Q: The target is a DUF4936 family protein from Leeia: MSLSLYVYYKVAPTEQAALWPAVQQLQACLTALCQRFELQHRCDDASTWMECYLGITDRDAFQQHMQAALQSIPQPWPARHEEWFTPLDFPQQR
The starting antibody Fv is: VH: QVQLQQSGPGLVKPSGTLSLTCAVSGASIFGNYWWSWVRQSPGRGLEWIGGIFNNVYRSYSPSLKSRVTMSVDQPKNQFSLHLTSVTAADTAVYYCARRGFLGGYWGQGTLVTVSS VL: DIQLTQSPSSLSVSVGDRVTITCRASQAIIVALAWYQQKPGKAPKLLLYAASKLQSGVPSRFSGSGSGTDFTLTISSLQPEDFATYYCQHFYPFWFFGGGTKVEIK

Folding the sequences together gives this model.
């Protein structure tokens, strides 16, 4: 099973320089738990960031490791908006 | 195909500095992977020394942290290990390695002997 | 810090035998456990990741199971090329390796 997690939030311009390395550290901690990950910003708003995690095989394990990493990184994190997705399997086997 | 090729001297005097370089071909060192060094002394298991994630975040084994630095030569797509104040306990085969979700790529290994 | 304890430290077995190697973590490791195979003079080779997933090109006779603190690598029918040393490994936040299990010909 392959799951995706998208986490987005607003980052004030004055906070971006501090938050960027913290997200790098967070994603470094999760390297073995998903197939691919990225950090993006919204095309029309550079202050809206999105963390993307693709190819997650165990949701509970991923969430537990992410929470542990967030707690271990000394950073005031913005309020994180999480959206979980699974592949849309449109019926085509007939 | 990703390949990791190690280089560096195989003999280091006590109290000196062990220096090894890993040249990466077939992938960028900025590809969301850990680029790490691992060592294995004769008759002992594998010991992680430390690593670099995307040339941004570095993490080192707590027992070696005070003696370890790692660096990146971006134009050459290489990363390096420096271990200072070496003793006979640092004699080991040293490997560079890339670790991500899939695949593990390892260098060929370099035996480094610390001897007076 | 997480300590990984492998058992047994060595096994004497014959071709065709079912081999079971265990790895016990000092703290719960939900899914970040990997298994490596190492032959003399060679770098370790990744066999399994996420406790139970086979790396590409690894034969299906290798399987992994376990969660929390107890993990198992199983070789369902040992082949001559499977004589090697096997390591478990945890990744987060540091790399921790088990002490290894040497699988030898009986």

A: All structures and binding outcomes here are computed predictions, not experimental measurements.

Q: Numbering sequentially along the heavy (H:) and light (L:) chains, what does H:F101→I in CDR-H3 do?

A: Computed binding goes down sharply. The phenylalanine lies against target L33, C34 and Q35, with a backbone-to-backbone hydrogen bond to target T31. Isoleucine yields no reliable pose, perhaps because its branched shape cannot cover that stretch as a flat ring does. The starting design remains the template.

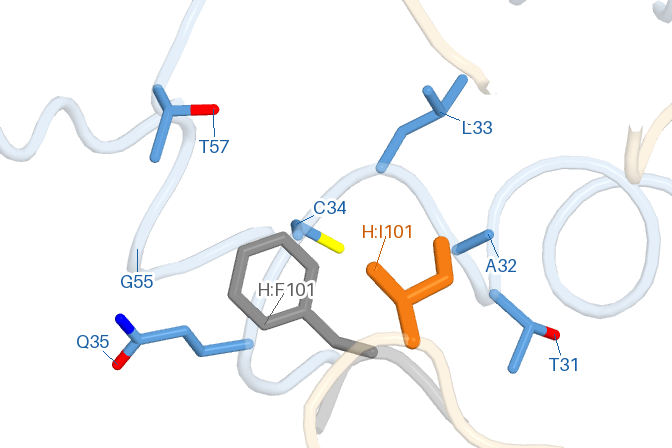
H:F101→I overlaid on the template's pose near target L33, C34 and Q35, with the old side chain gray, the new one orange and target residues blue. Here and below, any dashes link polar atoms that lie close in one sampled model; some don't hold up in repeat predictions, and the text doesn't count them.

Q: What about H:Y57→W in CDR-H2?

A: The predicted effect is strongly negative. Tyrosine rests against the target's helical Q25. With tryptophan the antibody cannot be placed confidently, so the larger ring may not fit.

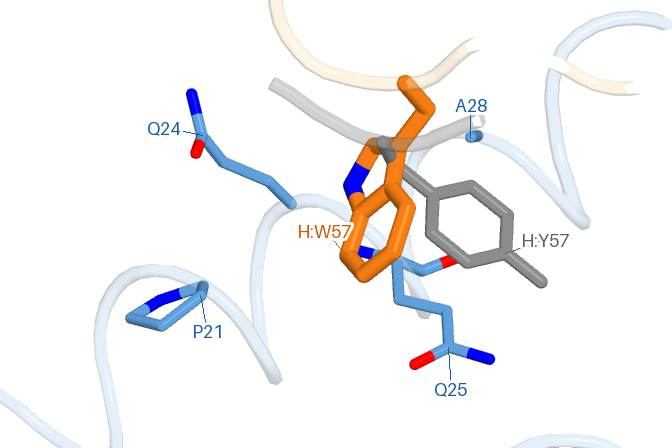
H:Y57→W beside target Q24, Q25 and A28.

Q: And H:V56→E, next door?

A: It is predicted to impair binding severely. Valine touches target W20 and Q24, whereas glutamate gives no dependable pose. Burying a charge against the tryptophan is plausibly costly.

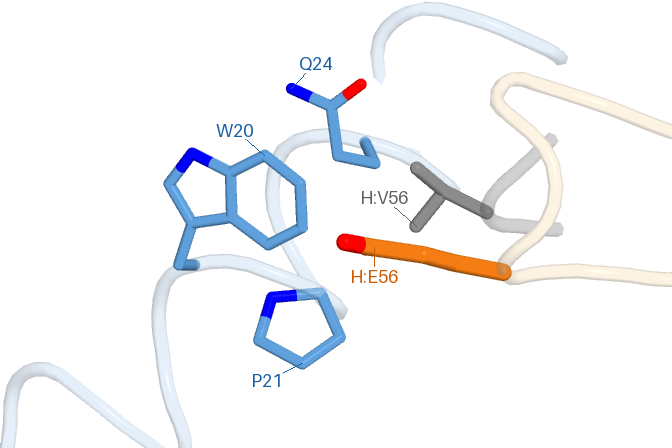
H:V56→E overlaid on the template's pose near target W20 and Q24.

Q: How does L:I30→Q in CDR-L1 fare?

A: Computed binding falls steeply. Isoleucine sits against the target's helical A61, Q64 and H65. Glutamine leaves the complex uncertain, suggesting that a flexible amide poorly replaces that hydrophobic surface.

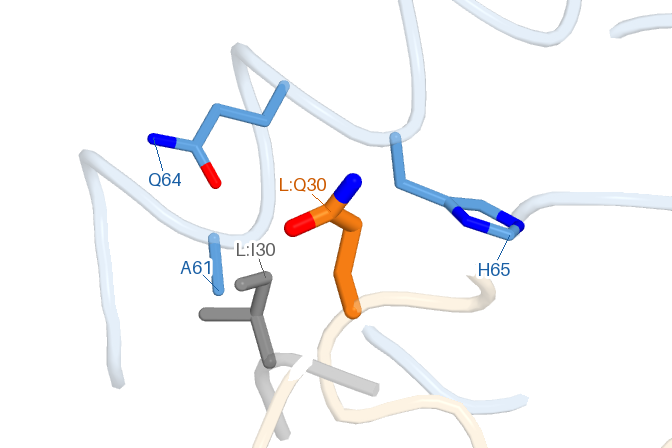
L:I30→Q beside target A61, Q64 and H65.

Q: What happens with H:F53→I in CDR-H2?

A: There is a large negative effect on predicted binding. The ring bridges the target's helical Q27 and A28 and its strand residue F37. No convincing pose emerges with isoleucine, which may lack the reach or the aromatic face.

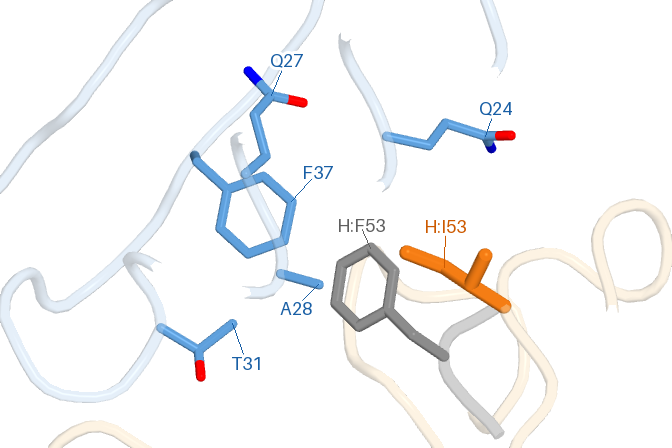
H:F53→I beside target Q27, A28 and F37.

Q: And H:V56→L?

A: Computed binding goes far down, and valine's contacts with target W20 and Q24 give way to an uncertain placement. Leucine is also hydrophobic, so size or branching probably matters here.

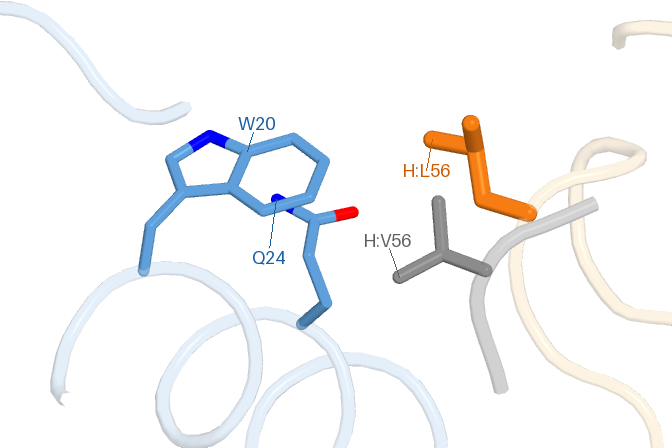
H:V56→L beside target W20 and Q24.

Q: What does L:Y92→K do in CDR-L3?

A: It is predicted to impair binding greatly. Tyrosine contacts target C29 and H65 and hydrogen-bonds to the backbone of target A69. Lysine gives no trustworthy pose, possibly because its charge is unwelcome there. The template is still the starting design.

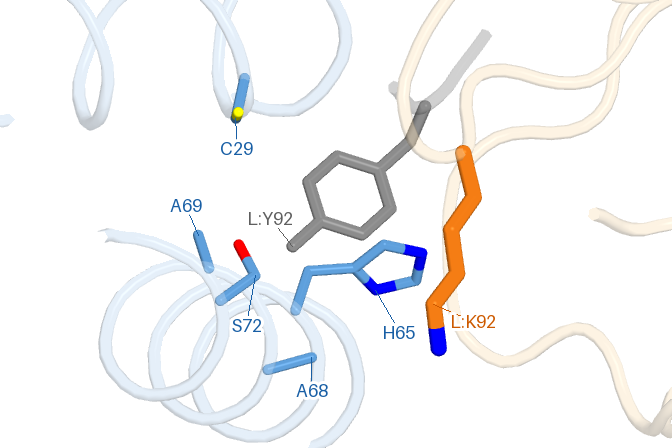
L:Y92→K overlaid on the template's pose near target C29, H65 and A69.

Q: How about L:I30→Y together with L:Y92→T?

A: Computed binding goes up, making this the template. L:Y30 keeps the contacts with target A61 and Q64, loses H65, and adds a hydrogen bond to Q64. The smaller L:T92 gives up the bond to target A69 and only grazes H65, while L:P93 takes over contact with target C29. Tyrosine's mix of packing and hydrogen bonding may help at L:30, but this round cannot separate the two changes.

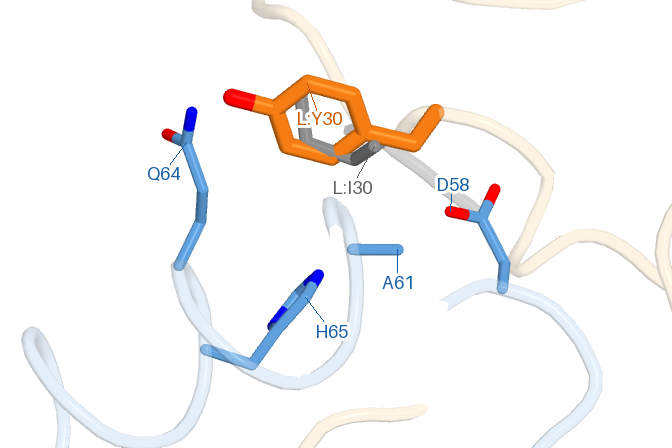
L:I30→Y beside target A61, Q64 and H65.

Q: On that template, what does H:N32→H in CDR-H1 do?

A: The predicted effect is heavily negative. Asparagine lies against target F37 and hydrogen-bonds to its backbone. Histidine produces no reliable pose; its bulkier ring may be unable to reproduce that geometry.

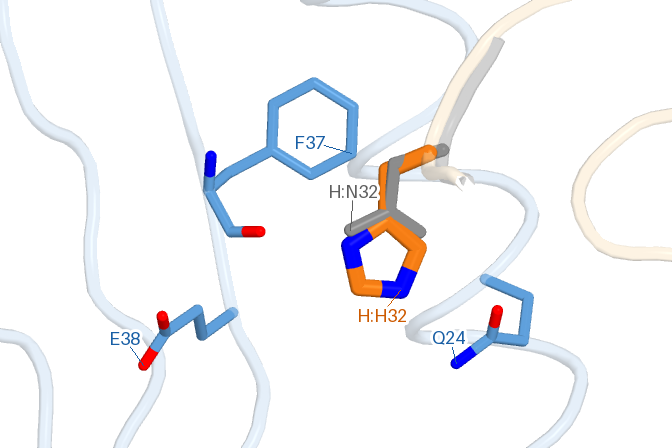
H:N32→H beside target F37 and E38.

Q: And H:F53→L?

A: Computed binding drops sharply. In this template the phenylalanine touches target A28 and F37, and leucine leaves the docking unresolved. With isoleucine's result, this suggests that hydrophobicity alone cannot replace the ring.

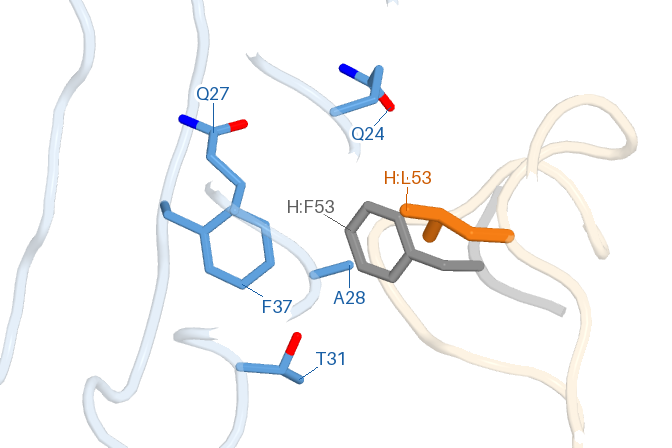
H:F53→L overlaid on the template's pose near target A28 and F37.

Q: What comes of H:R99→P in CDR-H3?

A: It is predicted to impair binding badly, leaving no credible pose. Arginine only brushes target T31 and A32, so direct contacts hardly explain this. Proline may distort the loop by constraining its backbone.

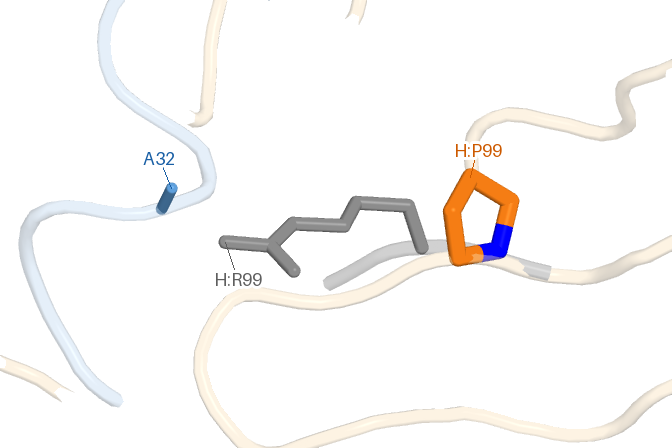
H:R99→P overlaid on the template's pose near target A32.

Q: What about pairing H:N32→I with H:F101→I?

A: Computed binding goes down a long way. The original residues hold target F37 and the stretch from T31 to Q35, but the variant has no dependable placement. H:F101→I was already damaging alone, so the share of H:N32→I is unknown.

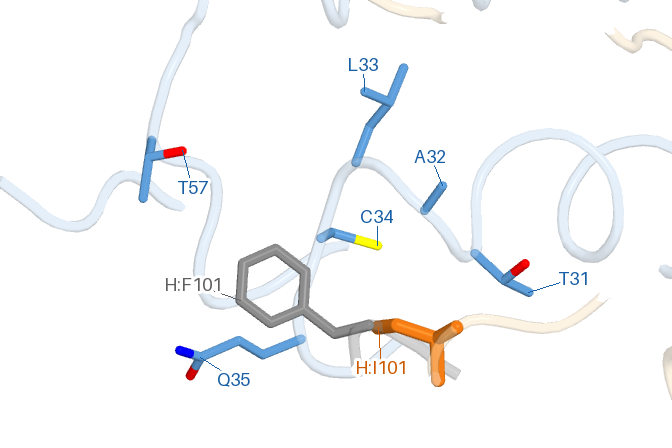
H:F101→I beside target L33, C34 and Q35.

Q: And H:N32→G alone?

A: The predicted effect is again strongly negative, with no settled pose. Glycine removes the side chain that meets target F37 and may also make the loop too flexible.

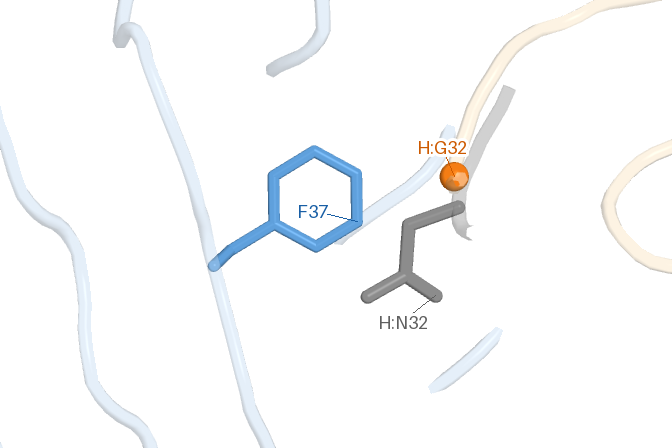
H:N32→G beside target F37.

Q: How do H:F53→S and H:F101→N fare together?

A: They are predicted to impair binding severely. The ring on target A28 and F37 and the ring on target A32 through Q35 both become small polar groups, and the complex becomes uncertain. Lost packing is a likely cause, though neither change is isolated.

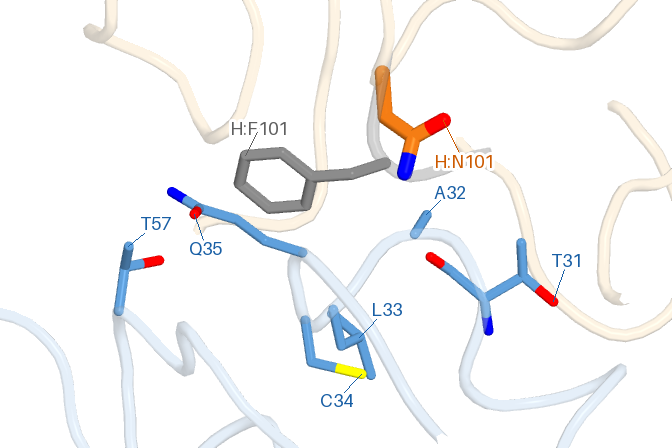
H:F101→N overlaid on the template's pose near target L33, C34 and Q35.

Q: What does H:Y57→L do?

A: Computed binding falls steeply. Tyrosine now contacts target Q25 and A28, while leucine gives no reliable pose. Its shape may sit poorly against this helix. The template stays as it is.

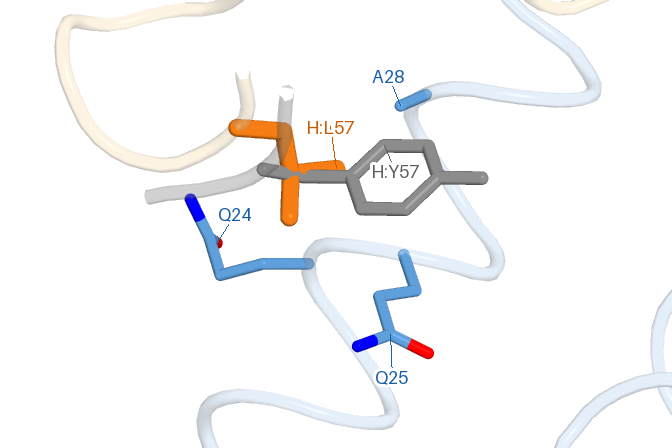
H:Y57→L beside target Q24, Q25 and A28.

Q: And H:Y57→V?

A: This is predicted to improve binding, and it joins the template. Valine keeps target Q25 and A28 and adds Q24. Since tyrosine is tolerated while tryptophan and leucine are not, size alone is no explanation. Valine's branching close to the backbone may give a snugger fit.

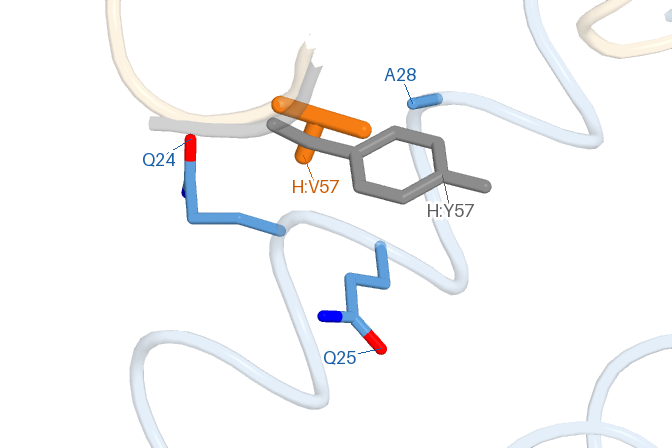
H:Y57→V beside target Q24, Q25 and A28.

Q: What happens with H:V56→A plus H:F101→D?

A: Computed binding goes down sharply, with no convincing pose, and neither is kept. Alanine trims the side chain touching target W20 and Q24, while aspartate puts a charge where a ring covers target L33, C34 and Q35. Either or both could be responsible.

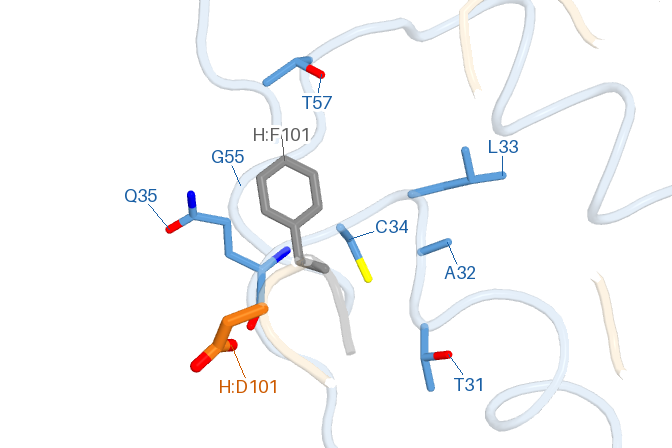
H:F101→D beside target L33, C34 and Q35.

Q: How about L:V31→T in CDR-L1?

A: The predicted effect is positive, and the change enters the template. Valine simply rests against target D58. Threonine keeps that contact and hydrogen-bonds to D58 through both side chain and backbone, while L:Y30 gains contact with target D60. A hydroxyl on a similarly shaped residue probably suits this acidic loop position.

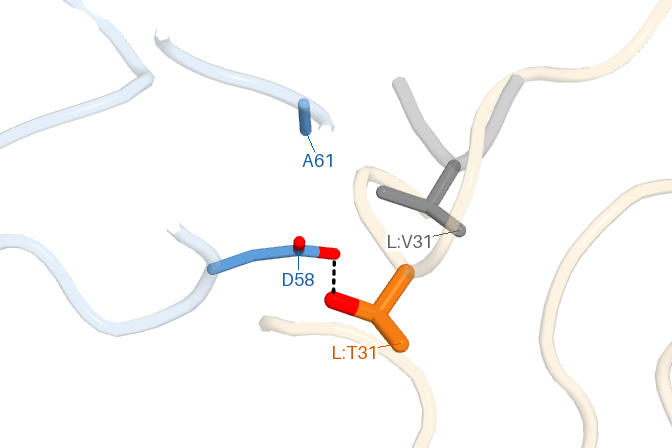
L:V31→T beside target D58 and A61.

Q: Which design is best overall?

A: The one carrying H:Y57→V, L:I30→Y, L:V31→T and L:Y92→T. Its computed binding is far above the starting design's, and its interface is predicted with moderate confidence.

Its sequence is: VH: QVQLQQSGPGLVKPSGTLSLTCAVSGASIFGNYWWSWVRQSPGRGLEWIGGIFNNVVRSYSPSLKSRVTMSVDQPKNQFSLHLTSVTAADTAVYYCARRGFLGGYWGQGTLVTVSS VL: DIQLTQSPSSLSVSVGDRVTITCRASQAIYTALAWYQQKPGKAPKLLLYAASKLQSGVPSRFSGSGSGTDFTLTISSLQPEDFATYYCQHFTPFWFFGGGTKVEIK

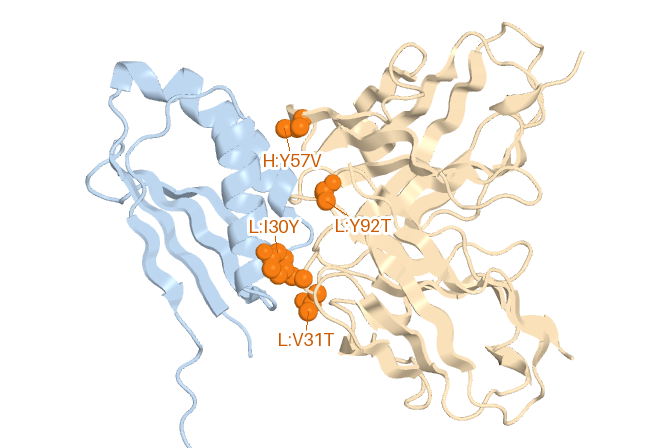
The final complex, with the target pale blue, the binder pale orange and side chains that differ from the start as orange spheres.

Q: What does this target want from a binder?

A: The predictions favor aromatic rings where its helix and strand meet the antibody: H:F53 on target A28 and F37, and H:F101 on target L33 to Q35. H:W34 hydrogen-bonds to target A28 and T31, although no round varies it. Around these, they favor the small amide of H:N32 at target F37, and compact valines at H:56 and H:57 along the helix from target W20 to A28.

On the light chain, they favor a hydroxyl at L:31 facing target D58, and L:Y30 with L:T92 as a pair. They argue against replacing either of those phenylalanines with aliphatic or polar residues, and against leucine at H:56 or H:57, tryptophan at H:57, glutamine at L:30, proline at H:99, and the charges tried at H:56 and L:92.